The starting design is an 84-residue minibinder that lays its third and fourth helices, and the loop between them, against an archaeal ArnR1-like winged helix-turn-helix domain-containing protein.

Target sequence: MPYKNNPLSRRGSIMPKIDEILMLLKNNKWHDLKEITEKVEVSIDKLEHILSFLSEYDFIQLGLNQKKVKLKPHLFKFLTEIQQLEKVTSING

Starting binder sequence: MNFFFNFSLFGLSEEEIERYKEIVEKILRESHGQLSEELAEDLEIVLKILEFLAKNPDAGNSPFFKRIFRRADQLLAEFEKKIN

The two are predicted to dock like this:
Amino acid sequence: MPYKNNPLSRRGSIMPKIDEILMLLKNNKWHDLKEITEKVEVSIDKLEHILSFLSEYDFIQLGLNQKKVKLKPHLFKFLTEIQQLEKVTSING
Amino acid sequence: MNFFFNFSLFGLSEEEIERYKEIVEKILRESHGQLSEELAEDLEIVLKILEFLAKNPDAGNSPFFKRIFRRADQLLAEFEKKIN
Repeated sequence: MPYKNNPLSRRGSIMPKIDEILMLLKNNKWHDLKEITEKVEVSIDKLEHILSFLSEYDFIQLGLNQKKVKLKPHLFKFLTEIQQLEKVTSING
Repeated sequence: MNFFFNFSLFGLSEEEIERYKEIVEKILRESHGQLSEELAEDLEIVLKILEFLAKNPDAGNSPFFKRIFRRADQLLAEFEKKIN
């Protein structure tokens, strides 16, 4: 098995946690890290690592001494455009 | 219809992601005067998402990112219509 010694094969994907965090943030409100750890069931250390990663890509902004998080405005605007398109295709007859 | 951008989020390779990045970068560079500020901002978001996807291949199965990729595909198709 060519990947037997590959450390990149991570135990448990973090992608479901990232998805849950971003879904929580899509309401364009500030969220406490403590709130997120409880709702997404992730340790604070892992959450901080994920948020640092997301911040590197400009998906989120951190506030109040890095104790709160919110989507970056441009990402929220992009999501709002998606929601409008979904309304038009679903409702408008 | 969205044949130009195969955003089947299942199975994207690193090479496909890099190719899409080059396409978006070329559009931003060469069509700067013909892009609205809104479209240019949206395409820059698409670049960030493609960079993220290159490092996180499992993102293709995320409901959050699937919606974003679908919109990105629509934006590129709309732009391609305008330049033809």

Binder I45, I68, R71 and L75 gather around the target's F78, while binder F52 rests among target I18, F53, L54, Y57 and F59. Binder K48 and R67 form salt bridges with target D58 and E86, respectively. All structures and outcomes here come from computation, and none was measured in an experiment. Each step is compared with the current lead, the best design up to that point.

Q: What happens with V24F in helix 2, A59F in the loop, and P63Q and F64T in helix 4?

A: Predicted binding is stronger, and this variant becomes the current lead. Binder F59 reaches target I18 and I50, where alanine touched M15. Binder Q63 and T64 both make backbone hydrogen bonds to target D19, and T64 adds another through its side chain. Threonine keeps the old phenylalanine's contact with target L22 but gives up M23 and L79. Position 24 stays clear of the target. Added nonpolar packing and polar partners for the aspartate could both help, but the four swaps cannot be credited separately.

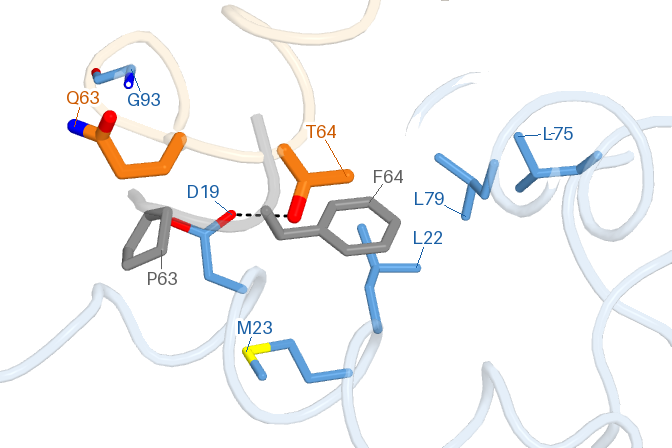
F64T and P63Q near target D19, L22, M23 and L79, with old side chains in gray, new ones in orange and target residues in blue. Each close-up shows one of several predicted models, with close polar atoms joined by dashes; the text goes by what most predictions agree on, which may be fewer bonds.

Q: What does the loop swap N61Q do?

A: Predicted affinity is about the same, so the lead is unchanged. The asparagine rests against target P16, whereas the longer glutamine only grazes it. That contact probably contributes little.

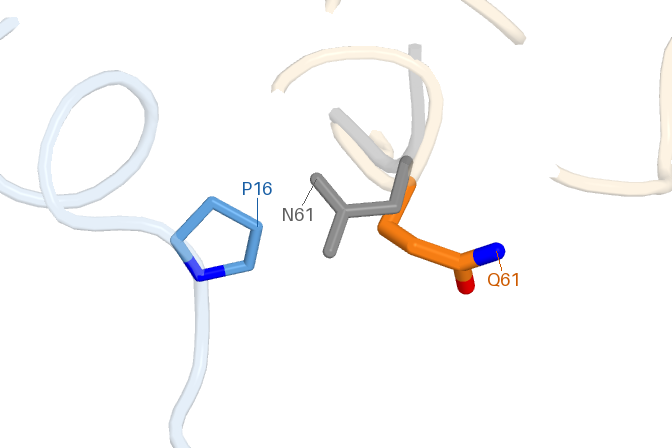
N61Q beside target P16.

Q: How about N61D in the loop together with F65M in helix 4?

A: Predicted binding is far weaker, and both swaps are dropped. In the lead, binder N61 touches target P16 and binder F65 lies against target I18. The variant cannot be placed reliably, so its contacts are unknown. Trading a rigid ring for a flexible methionine may loosen the nonpolar packing, and the new negative charge could also matter.

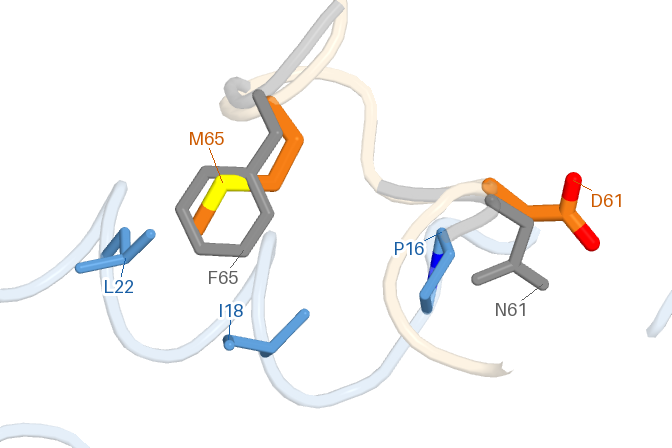
N61D and F65M near target P16, I18 and L22, with the variant laid onto the earlier design's pose.

Q: What follows from R70K and R71E in helix 4?

A: Predicted affinity decreases, and the lead stays. Binder R70 only brushes target E86, but R71 lies along target F78, I82 and L85 and forms a salt bridge with E81. No dependable pose emerges for the variant. Putting a negative charge beside that glutamate is a plausible cause, though R71E is not tested alone.

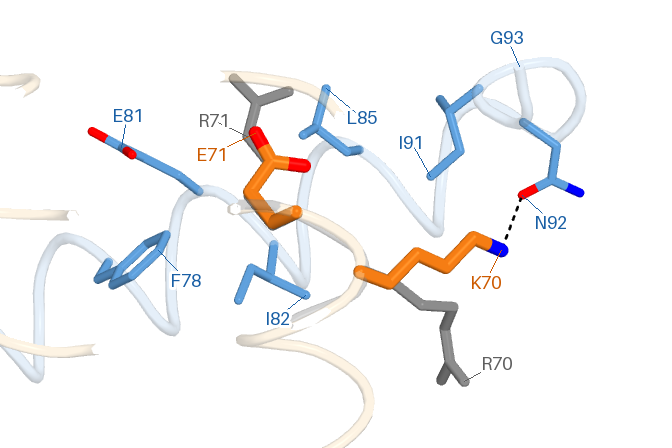
R71E and R70K near target F78, E81, I82 and L85.

Q: How does N56F, in the loop, compare?

A: There is little change in predicted binding, and the swap is not kept. Asparagine and phenylalanine both sit against target F53, and binder F59 picks up a contact with target M15. Offering F53 an aromatic neighbour seems to bring no advantage by itself.

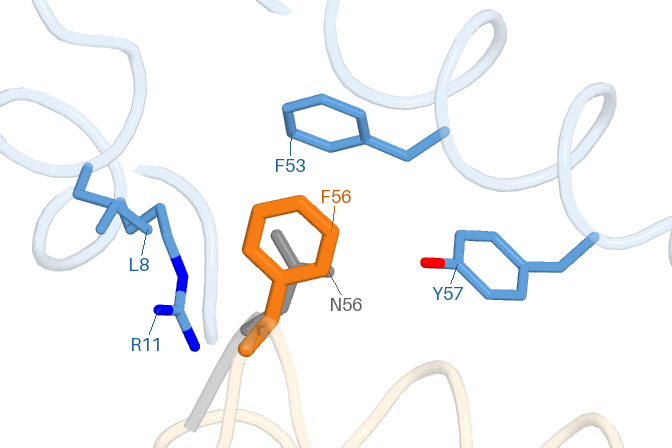
N56F near target F53 and Y57, with the old binder laid onto the new pose.

Q: What comes of V46M in helix 3 with F59W in the loop?

A: Predicted affinity falls sharply, so neither is carried forward. In the lead, binder V46 meets target F78, and binder F59 fits against target I18 and I50. Both replacements are larger and may crowd those sites, but the variant's placement is too uncertain to show a clash.

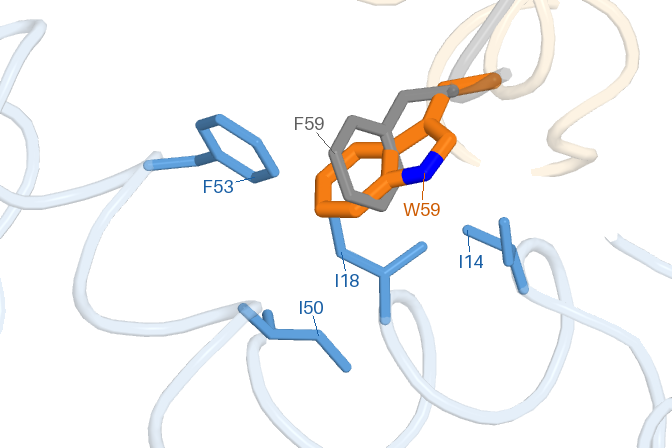
F59W among target I14, I18, I50 and F53.

Q: What is the effect of V46D and I49V, both in helix 3?

A: The pair makes predicted binding much weaker and is set aside. Binder V46 and I49 lie against target F78 and F59, respectively, and the variant has no trustworthy pose. Valine merely trims one carbon from isoleucine, whereas aspartate would bring a charge to a nonpolar ring. Chemistry points to the aspartate, though this step cannot separate the two.

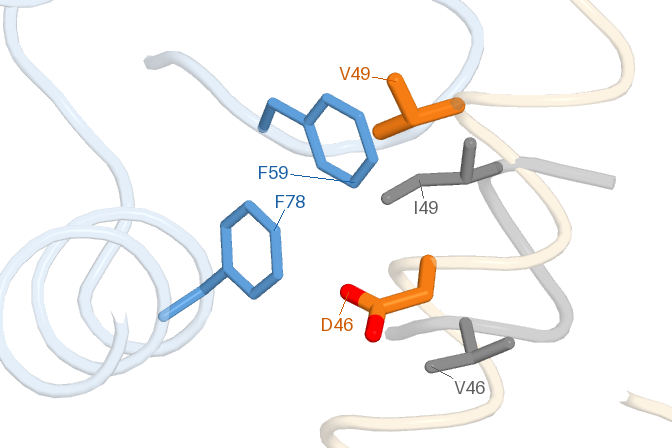
I49V and V46D near target F59 and F78.

Q: What about I45Y and F52Y in helix 3, N61V in the loop and I68A in helix 4?

A: Predicted affinity decreases greatly, and the lead holds. Binder I45 ordinarily touches target H74, L75 and F78, binder F52 touches target I18, F53 and Y57, and binder I68 touches target F78, L79 and I82. Binder N61 sits by target P16. With no reliable structure for the variant, the cause is open. The tyrosines add bulk and hydroxyl groups to largely nonpolar sites, and alanine could leave a cavity.

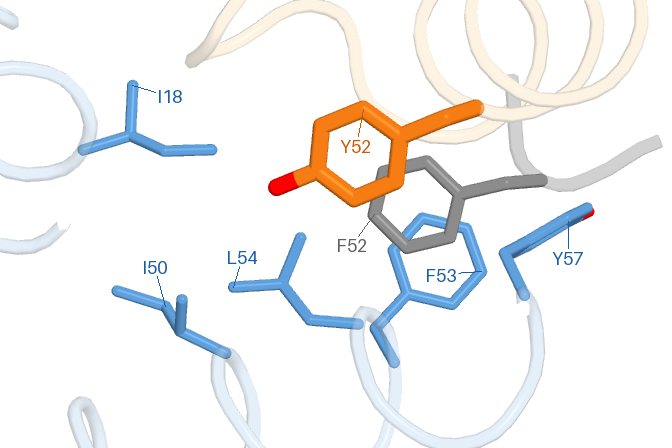
F52Y among target I18, I50, F53, L54 and Y57.

Q: What does E38Q in helix 3 do?

A: Predicted affinity increases, making this the current lead. Binder E38 sat close to target E81, two negative charges side by side. Glutamine is similar in size but neutral, and it only skims target K77. With no substantial new contact, the gain from this single swap most likely reflects relief of repulsion.

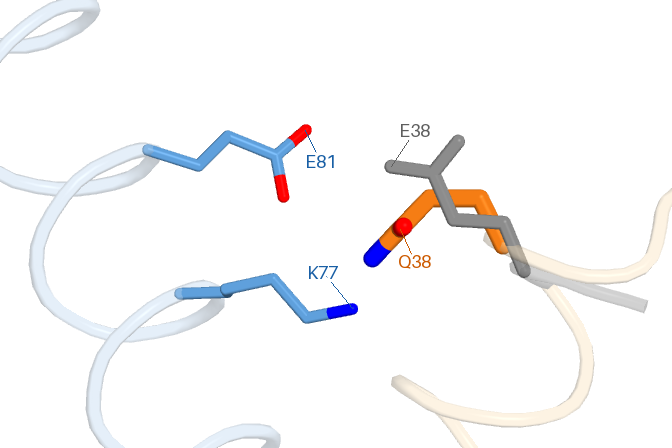
E38Q near target K77 and E81.

Q: How do D42N in helix 3 and N61P in the loop fare?

A: Predicted binding is essentially level, and the lead is retained. Binder N42 still touches target F78 and replaces the aspartate's like-charge approach to target E81 with a hydrogen bond. Binder P61 lets go of target P16. Elsewhere, binder V46 loses target F78, and binder F65 shifts from target I18 to F59. Gains and losses may cancel.

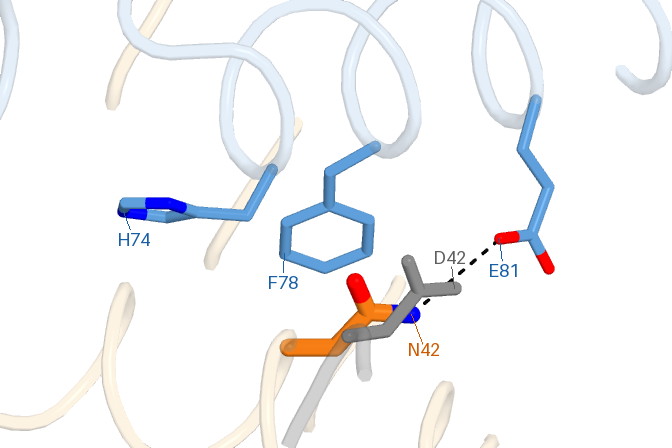
D42N near target H74, F78 and E81.

Q: What happens with E41R in helix 3 and I68F in helix 4?

A: Predicted binding is far weaker, and both are discarded. In the lead, binder E41 forms a salt bridge with target K77, and binder I68 nestles against target F78, L79 and I82. Arginine would face a like charge, and phenylalanine may be too bulky. Both explanations are inferences, since the variant has no convincing pose.

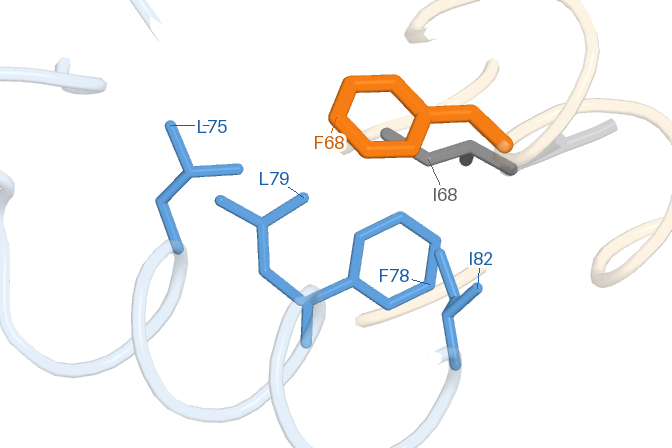
I68F near target L75, F78, L79 and I82.

Q: What results from E41P, V46A and K48E in helix 3, plus T64V in helix 4?

A: There is a large decrease in predicted affinity, so the lead stands. The variant's pose is unresolved, but each swap has a possible cost. Proline cannot keep the salt bridge to target K77 and may distort the helix. Alanine offers target F78 less surface. Binder K48, which leans on target F59, turns negative near target D58. Valine lacks the hydroxyl that binder T64 offers target D19.

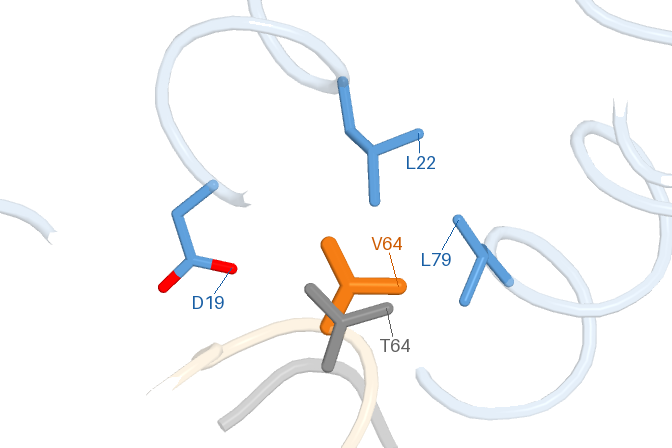
T64V near target D19, L22 and L79.

Q: How about F59Y in the loop with R67I in helix 4?

A: Predicted affinity hardly moves, and neither swap is adopted. Binder Y59 keeps the contact with target I18 and also touches I50. Binder I67 gives up the arginine's salt bridge with target E86 and rests on I82 instead. Tyrosine appears to fit, and the salt bridge may be replaceable, although opposing effects could be hidden in the pair.

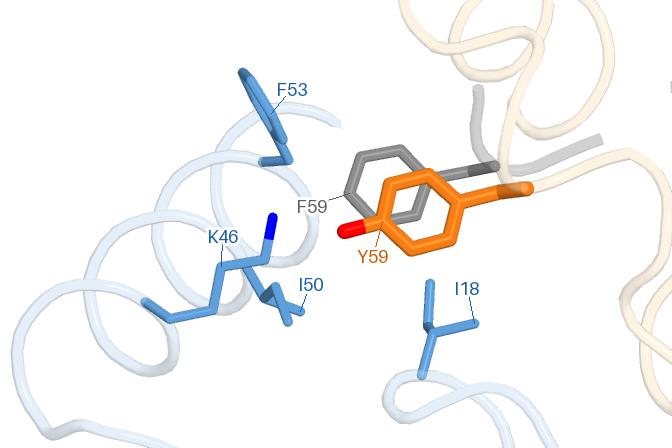
F59Y near target I18, K46, I50 and F53.

Q: What do E41W, K48L and E51L in helix 3 do alongside F65Y in helix 4?

A: Predicted binding is weaker, and the lead does not change. The binder adopts a different pose. Binder W41 leaves target K77 for K17, V42, K46 and I50. Binder L48 adds target L22 to its contact with target F59, while binder L51 leaves target Y57 and just brushes F78. Binder Y65 moves from target I18 to Y57, hydrogen bonding to its backbone. Replacing three charges with nonpolar side chains may remove features that help orient the binder.

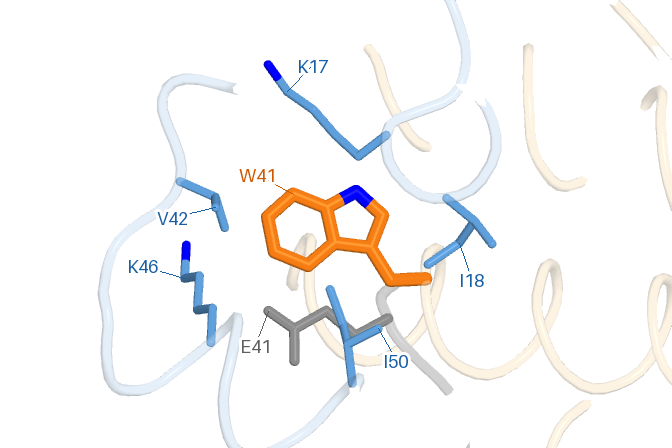
E41W near target K17, V42, K46 and I50, with the old binder laid onto the new pose.

Q: What is the effect of D42N paired with E51K, both in helix 3?

A: Predicted affinity increases, and the variant takes over as the current lead. Binder N42 again keeps target F78 and hydrogen bonds to E81, removing a close pair of negative charges. Binder K51 lies on target Y57, as the glutamate did. A less negative helix may suit a surface carrying D58 and E81. Since D42N with N61P made no clear difference, the gain cannot be assigned to the asparagine alone.

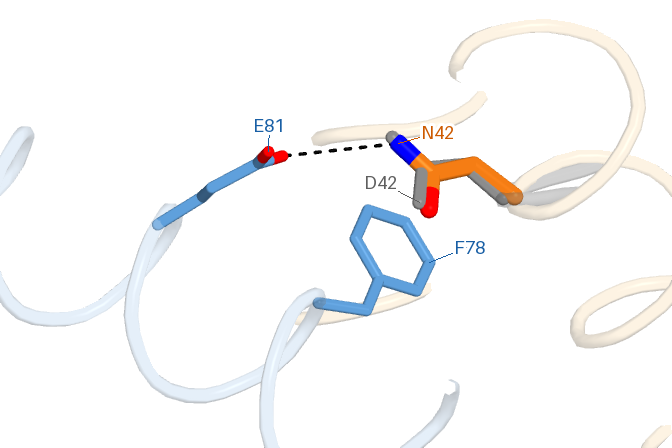
D42N beside target F78 and E81.

Q: What comes of I49V in helix 3 with N56H in the loop?

A: The pair gives stronger predicted binding and is carried forward as the current lead. Binder V49 still meets target F59, and binder H56 still meets target F53. Elsewhere, binder T64 gains target L79 and binder I68 loses target I82. These contacts do not clearly explain the gain. Valine is evidently acceptable here, which adds to the suspicion that V46D caused the earlier loss.

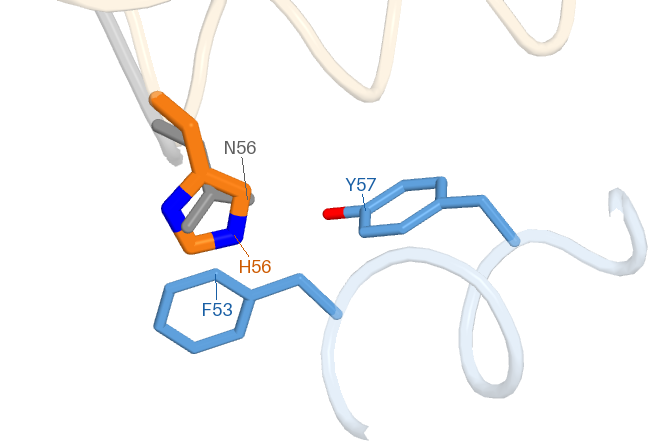
N56H near target F53 and Y57.

Q: What does A72G in helix 4 do?

A: Predicted affinity decreases, so alanine stays. Neither residue has a lasting contact with the target, and the new contacts elsewhere, binder E41 with target H74 and binder R67 with target E86, do not account for the loss. Glycine favors helices less than alanine does, so it may unsettle the helix that presents binder I68, R71 and L75.

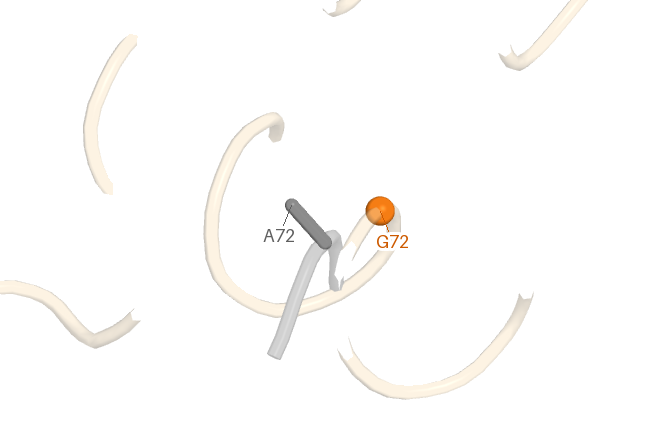
A72G, with no target residue close enough to be drawn.

The best design overall is the one produced by I49V and N56H. It carries V24F, E38Q, D42N, I49V, E51K, N56H, A59F, P63Q and F64T. Its predicted binding is far stronger than that of the starting design, and its interface is modelled with confidence.

Final binder sequence: MNFFFNFSLFGLSEEEIERYKEIFEKILRESHGQLSEQLAENLEIVLKVLKFLAKHPDFGNSQTFKRIFRRADQLLAEFEKKIN

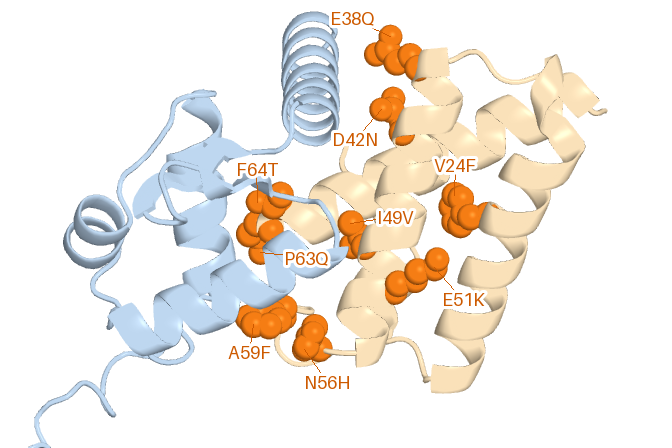
The whole final complex, with the target in pale blue, the binder in pale orange and side chains that differ from the start as orange spheres.

For this target, the predictions favor close nonpolar packing in two areas. Around target F78, binder I45, V46, I68 and L75 supply aliphatic side chains. Across target I18, I50, F53, Y57 and F59, the binder uses phenylalanines at 52, 59 and 65, with valine at 49 and histidine at 56. Tyrosine also appears acceptable at binder position 59.

At the edges, the predictions favor matched polar groups. Binder S62, Q63 and T64 hydrogen bond to target D19. Near target E81, neutral amides at binder 38 and 42 and an arginine at 71 suit the negative charge, with E38Q the clearest single piece of evidence. Binder K48 pairs with target D58, and binder E41 can pair with target K77.

The predictions argue against acidic side chains near target E81 and against glycine at binder 72. Changing the size or polarity of binder 45, 46, 52, 65 and 68 also looks risky, as does stripping the charges from helix 3, though that evidence comes only from swaps made in combination.